Binding a Hemerythrin-like Protein with a Minibinder

How can a small protein grip a surface where greasy and aromatic side chains lie among charged ones? Covering nonpolar groups is generally favourable, but covering a charge is costly unless it finds a partner. A mostly helical site on a hemerythrin-like domain-containing protein from Rhodospirillales poses this problem. The structures and binding changes described here are all computed, and none has been confirmed by measurement.

Target sequence: MSLTDSTVIQLKLAQIEGEESAPSACLTAMRVYHDLLLSMCDRLECIADTLPVPLNTAECQVVTQDLLPSMTASHHFEENRFFRDARLILNGGRALDDAIARLCEEHREDQFFAEEICEEMRSLITGGNQRNAEVTGYMLRGFFGQMRRHIAFERDFLYIPMTQKLVNL

Starting binder: MRDPTLEDLQAYARRYPELSGSSFLRRFYRHFQDFLARNDDPEARREAERLFVRHSFRYIRRFYRR

Modelled complex:
């Protein structure tokens, strides 16, 4: 009995998780998570661009409430489903394994940085530390710049190639 | 006890050379230097330095168990 490469890939992906193991569902979910996190970056950029006045406390509250849960959910999905599917679809060997390991390290570092961002947002809301607006902007831009680079790498070097492979199956 | 300084961070980095391999710390330092290059306000520069030092030590404590 022989199986085509396409059939083997489909069988492997169908075996990965429970309810929604289809490869198209994985790619759809990854796009949703990436769009969610990029929307958070856009909110942070808006906050940074409007400092010091007027302060948009509603935007700061959204970031304080939603940034870390959104990142945690995305990173968990990536580490338990998306990277596994990437390995199966892309057949990338050591270079892919090294890239994924670096992305996992960045997940922890970006979550650490997000904790600092949320602390800064809470301080802005309460009027606590009256930090210079340019310094707050420096902090925010360091974070959302890093997040955008991280997501761009995942899109360019994982998501897009995976989509192309699946179209050709 | 006073807040750590940039000198304290530099001395720490010399003592623990594995920190030179952190791409996070390297990018974080470059981002701080870019801010200093664009901002001439002495108070803003001092505040950014304190923030950079605080973040760097918090990062080191979290990921290098120091």
């Amino acid at each position: 009995m022989s199986l085509t490469d396409s059939t083997v890939i489909q069988l492997k992906l169908a075996q990965i998780e429970g309810e929604e193991s289809a490869p198209s569902a994985c790619l759809t979910a990854m796009r949703v998570y990436h769009d969610l996190l990029l929307s958070m970056c856009d909110r942070l950029e808006c906050i940074a661009d409007t400092l010091p006045v007027p302060l948009n406390t509603a935007e700061c509250q959204v970031v304080t409430q939603d940034l870390l849960p959104s990142m945690t959910a995305s990173h968990h999905f990536e580490e338990n489903r998306f990277f596994r599917d990437a390995r199966l679809i892309l057949n990338g060997g050591r270079a892919l394994d090294d890239a994924i390991a670096r992305l996992c390290e960045e997940h922890r570092e970006d979550q650490f940085f997000a904790e600092e961002i949320c602390e800064e947002m809470r301080s802005l809301i309460t009027g606590g530390n009256q930090r210079n607006a340019e310094v707050t902007g420096y902090m925010l831009r360091g974070f959302f710049g890093q997040m955008r680079r991280h997501i761009a790498f995942e899109r360019d070097f994982l998501y897009i190639p995976m989509t192309q492979k699946l179209v050709n199956l | 006890m006073r807040d750590p300084t940039l000198e304290d961070l530099q001395a720490y980095a010399r003592r623990y050379p594995e920190l030179s391999g952190s791409s996070f710390l390297r990018r974080f330092y470059r981002h701080f230097q870019d801010f200093l290059a664009r901002n001439d306000d002495p108070e803003a520069r001092r505040e950014a330095e304190r923030l950079f030092v605080r973040h760097s030590f918090r990062y080191i404590r979290r990921f290098y168990r120091r």

The binder has 66 residues, and every residue numbered above 100 belongs to the target. Binder helices 3 and 4 face a surface that includes F112, F113, V135, Y138 and M139, along with glutamates and arginines. Each trial makes one swap in the parent, the best design so far, and is judged against it.

Is F32M predicted to leave binding intact? No, it impairs it severely. In helix 3, F32 rests against the target's Y138, whereas methionine finds no lasting contact. L51 also loses Y138, and R27 loses its hydrogen bond to Q146. A flexible chain probably cannot replace the support of a rigid ring.

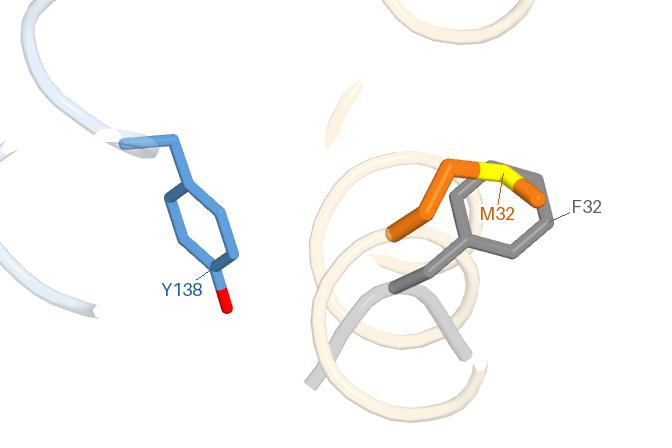
F32M beside target Y138, with the old side chain gray, the new one orange and target residues blue. Dashes in these pictures mark polar contacts in a single prediction; the text follows the consensus of the predictions, so the two can differ.

Is the F52W variant predicted to bind more strongly? No, it appears to bind more weakly. F52, in helix 4, only grazes Y138, and tryptophan makes no steady contact. R27 trades Q146 for a salt bridge with E109, while H31 leaves R141. The larger ring may nudge the neighbouring helix.

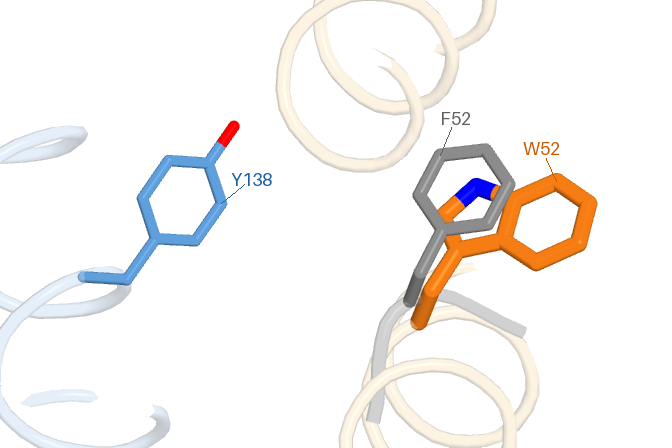
F52W near target Y138.

Does A48Y hurt or help predicted binding? It hurts. The helix 4 alanine sits against V135, and tyrosine keeps that contact while reaching Y138. However, H31 loses R141 and its hydrogen bond to the G142 backbone, and R27 again exchanges Q146 for E109. The added bulk seems to disturb more than it contributes.

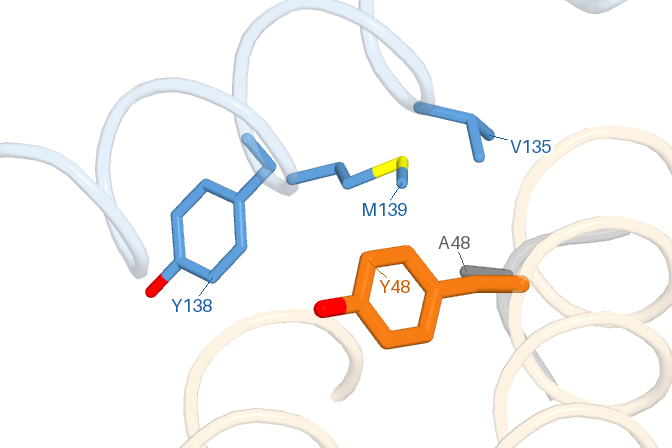
A48Y with target V135, Y138 and M139.

How would modelled binding shift with F24L? It would likely weaken. From helix 3, F24 spans E109, F112 and F113, but leucine misses F113. Farther along, F32 loses Y138. New polar contacts from S23 and R27 apparently cannot make up for a broad ring on this aromatic patch.

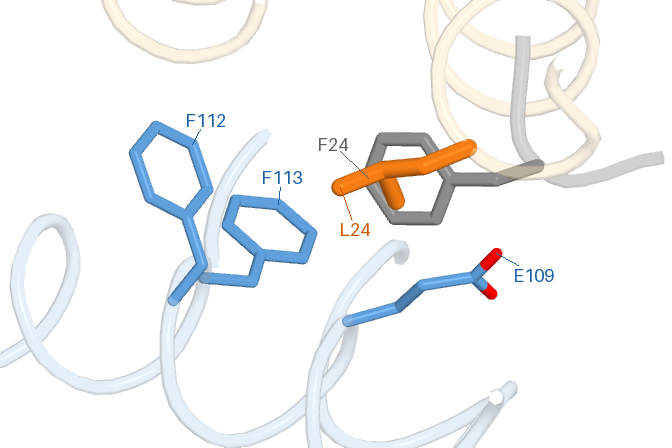
F24L with target E109, F112 and F113.

Does the prediction favour L51E or disfavour it? It strongly disfavours it. L51, in helix 4, nestles against Y138 and M139. Glutamate gives up both for a salt bridge with R131, and F35 and A48 lose V135. An ion pair is probably poor compensation for abandoning this nonpolar surface.

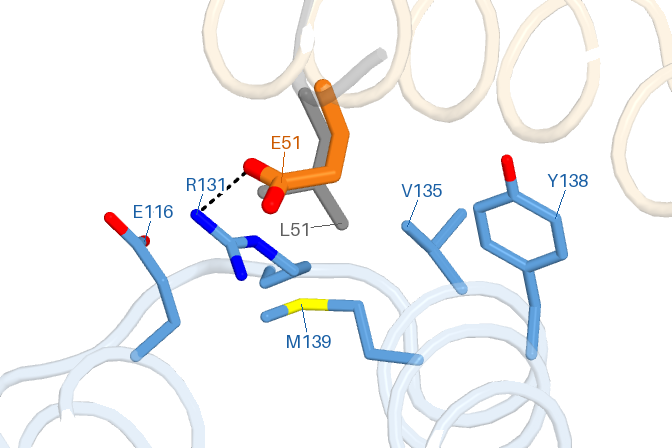
L51E with target E116, R131, V135, Y138 and M139.

Is binding expected to survive F35L intact? No, it suffers greatly. F35, in helix 3, lies across E134, V135 and Y138. With leucine, the binder cannot be placed reliably, so there are no new contacts to interpret. The result suggests that nonpolar character alone is insufficient here.

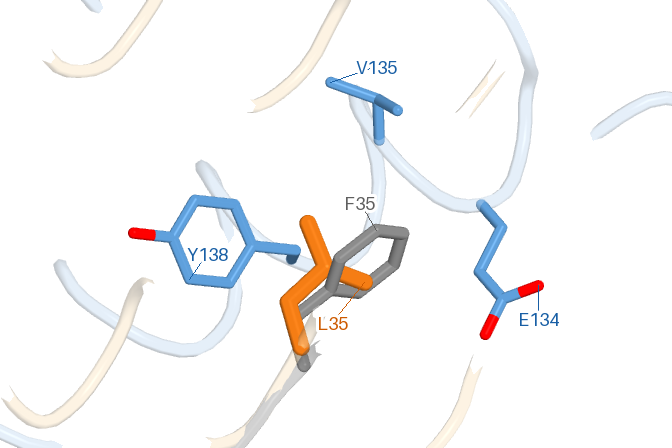
F35L with target E134, V135 and Y138.

Should the R27N variant bind more strongly in the model? No, it appears weaker. R27, in helix 3, hydrogen-bonds to Q146, although it lies near the like-charged R149. Asparagine removes that charge but only brushes Q146. N39 gains a hydrogen bond to E134, and F35 loses V135. Arginine's reach may be worth the repulsion.

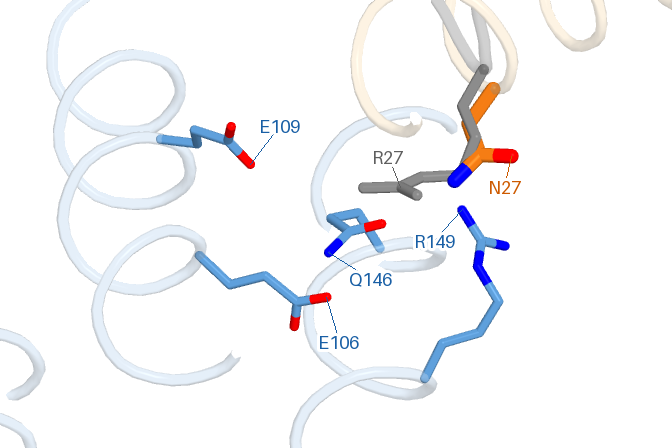
R27N with target E106, E109, Q146 and R149.

Is Y59I predicted to hurt or help? It hurts badly. This helix 4 tyrosine lies against E109 and F112 and hydrogen-bonds to E109, a good match for a partly polar, partly aromatic spot. Isoleucine has neither ring nor hydroxyl, and yields no trustworthy model of the complex. Which loss matters more is unresolved.

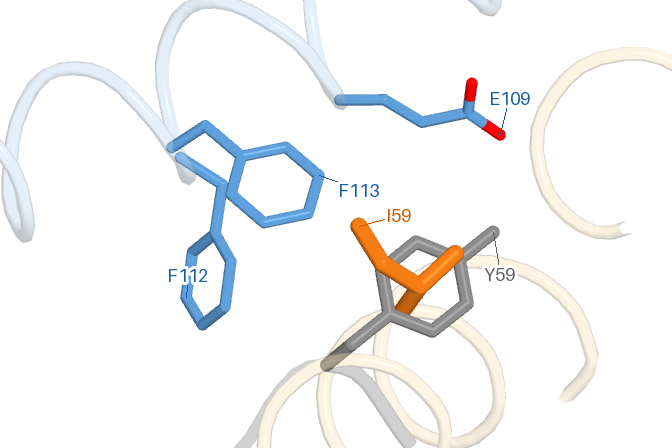
Y59I with target E109, F112 and F113.

How would predicted binding move if the binder took on F32A? It would probably fall sharply. Alanine loses the ring's contact with Y138, and L51 again loses Y138 too, while R27 and R54 gain salt bridges. Since both methionine and alanine fare poorly, the ring itself seems important, perhaps for bracing its neighbours.

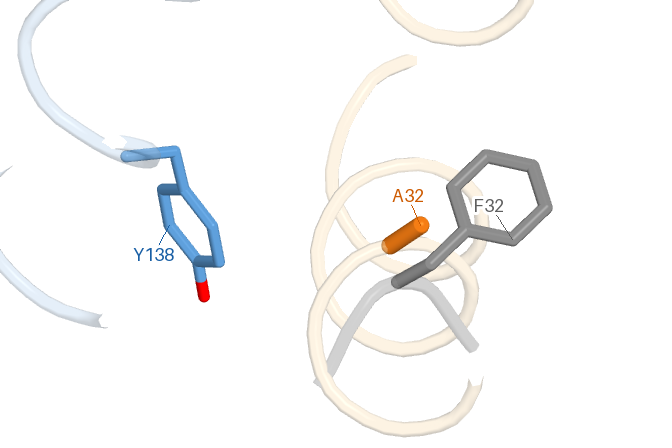
F32A beside target Y138.

Does F35Y favour computed binding or disfavour it? It disfavours it heavily. Tyrosine keeps V135 and Y138 but loses E134. L51 slips from Y138 to V135, E47 loses its hydrogen bond to the N132 backbone, and D41 approaches the like-charged E134. Together with the leucine result, this suggests a pocket closely fitted to phenylalanine.

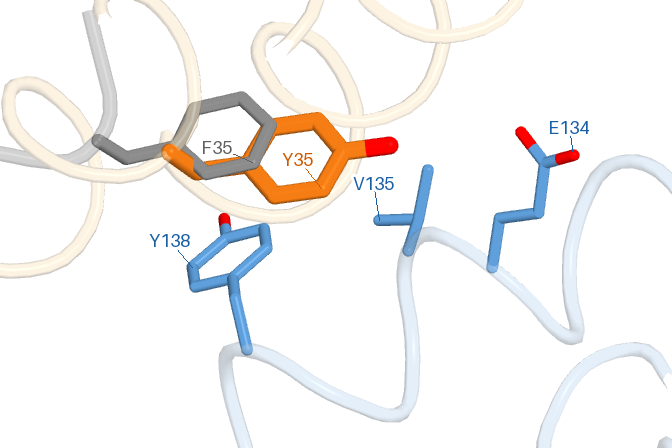
F35Y with target E134, V135 and Y138.

Does R58L leave predicted binding intact? Yes, essentially untouched. In helix 4, R58 leans on F112 and forms salt bridges with E116 and E119, whereas leucine keeps only F112. Those bridges may add little overall, as is common when water competes for charges. The starting design remains the parent.

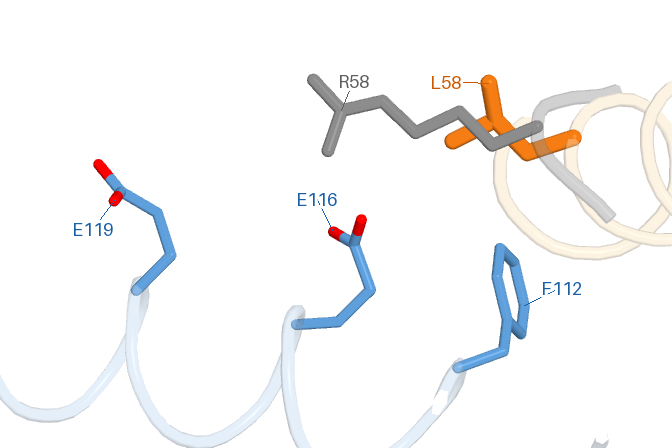
R58L with target F112, E116 and E119.

Is the A44I variant expected to bind more strongly? Yes, it appears to. A44, in helix 4, scarcely reaches N132 and V135, while isoleucine settles against the loop residue N132 and against E134. L51 gains contact with R131, although E47 loses its salt bridge there. The branched side chain probably fills spare room at the interface's edge. This variant becomes the parent.

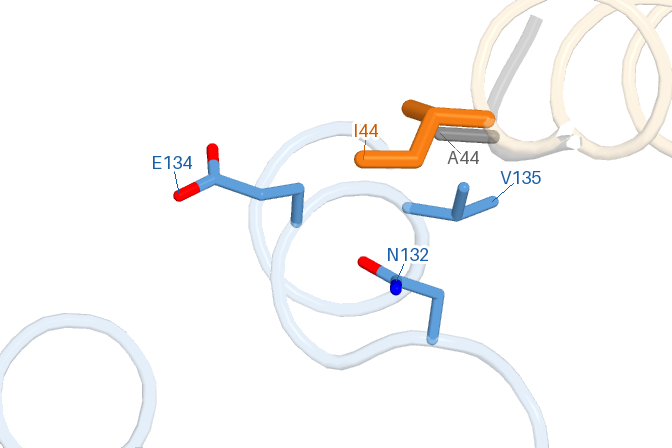
A44I with target N132, E134 and V135.

Does S23G hurt or help in the prediction? Neither. At this helix 3 position, neither serine nor glycine holds a steady target contact, which may explain the indifference. R54 picks up a salt bridge with E116 without evident benefit, and the parent keeps serine.

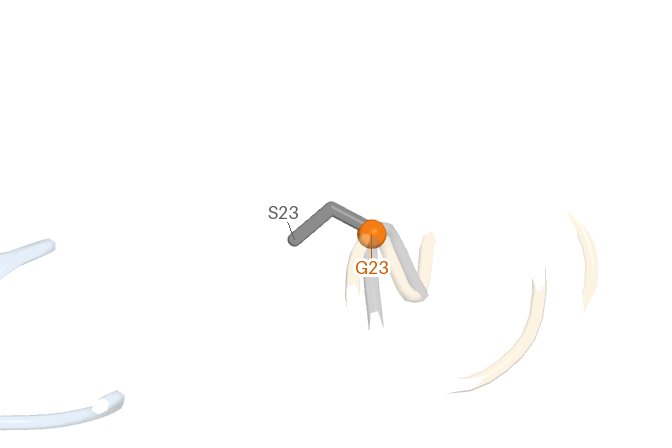
S23G, with no target residue close enough to draw.

How would computed binding shift with F63L? It would likely weaken. F63, in helix 4, covers R108, E109 and F112, and leucine holds none of them. F24 also loses F113, and Y59 loses its hydrogen bond to E109. The ring probably helps seat this whole aromatic cluster.

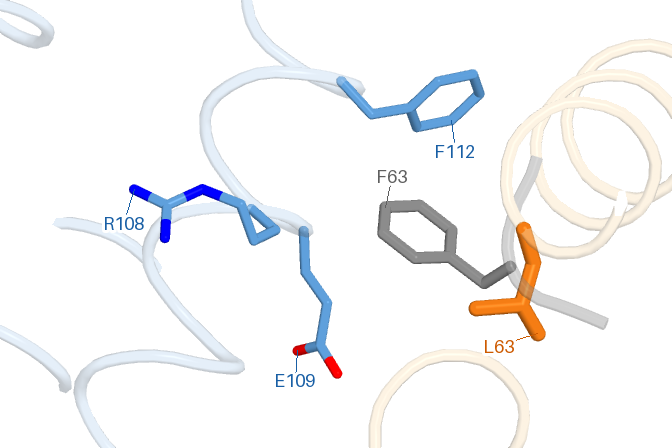
F63L with target R108, E109 and F112.

Does F28Q favour modelled binding or disfavour it? It favours it. Both phenylalanine and glutamine touch F113 from helix 3, so the direct contact does not explain the gain. H55 moves from M139 to F112 and F113, and L51 adds V135, hinting that the slimmer side chain lets helix 4 settle differently. The parent now carries A44I+F28Q.

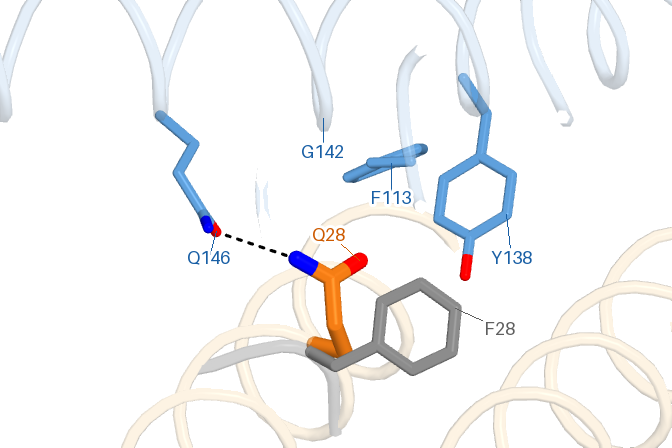
F28Q with target F113, Y138, G142 and Q146.

Is H55L predicted to leave binding intact? Yes, with little change. Leucine preserves the helix 4 histidine's packing against F112 and F113 and adds E116, while Y59 loses its hydrogen bond to E109. Either side chain seems able to fill this space, and the swap is not kept.

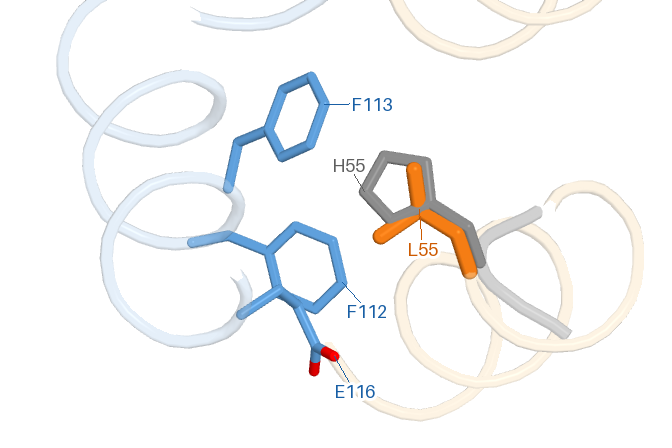
H55L with target F112, F113 and E116.

Is the H31N variant predicted to bind more strongly? No, it appears comparable. From helix 3, H31 lies against Y138, R141 and G142 and hydrogen-bonds to the backbone of Y138 and G142. Asparagine merely skims Y138 and G142, while F35 regains V135. The contacts do not explain why so much can go at so little cost. The parent is unchanged.

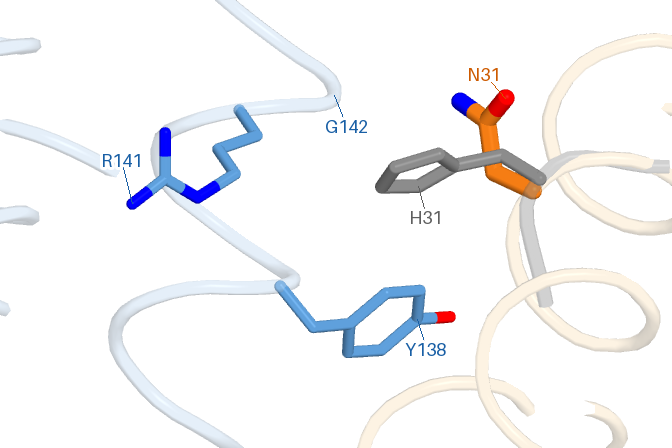
H31N with target Y138, R141 and G142.

Does A13I hurt or help computed binding? Neither. Position 13 lies in helix 1, and neither alanine nor isoleucine engages the target steadily, so the extra bulk presumably has nothing to grip. The swap is not carried forward.

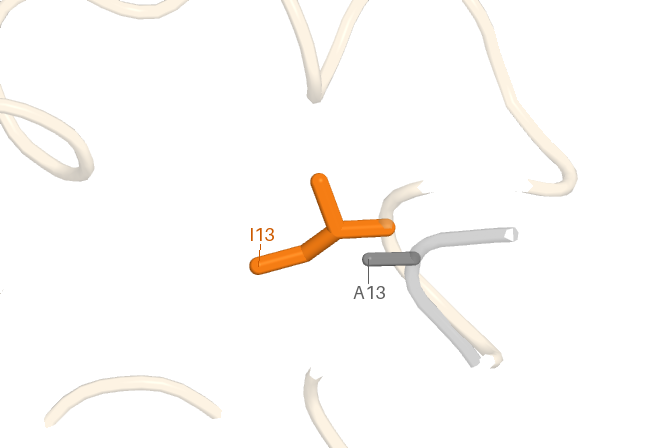
A13I, with no target residue close enough to draw.

The best design overall is A44I+F28Q, which is predicted to bind far better than the start, with a confidently modelled interface.

Final binder: MRDPTLEDLQAYARRYPELSGSSFLRRQYRHFQDFLARNDDPEIRREAERLFVRHSFRYIRRFYRR

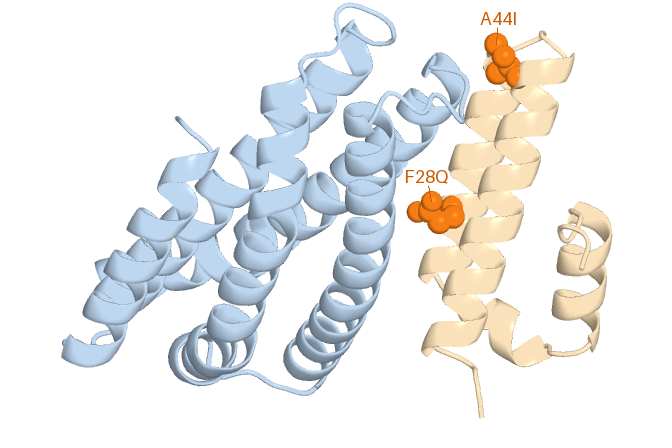
The final complex, with the target pale blue, the binder pale orange and the side chains that differ from the start as orange spheres.

What does this target want from a binder? The predictions favour nonpolar packing on two patches. Around V135, Y138 and M139, they favour phenylalanine at binder positions 32 and 35, leucine at 51, a small residue at 48 and isoleucine at 44, reaching N132 and E134. Around E109, F112 and F113, they favour phenylalanine at 24 and 63 and tyrosine at 59. Nearby, glutamine is preferred to phenylalanine at 28, and arginine to asparagine at 27. Positions 13, 23, 31, 55 and 58 tolerate the alternatives tried.

The predictions argue against replacing the rings at 24, 32, 35, 59 and 63 with nonaromatic side chains, adding a hydroxyl at 35, enlarging 48 or 52 with big rings, or putting an acid at 51. Extra salt bridges do not appear to repay the loss of close packing.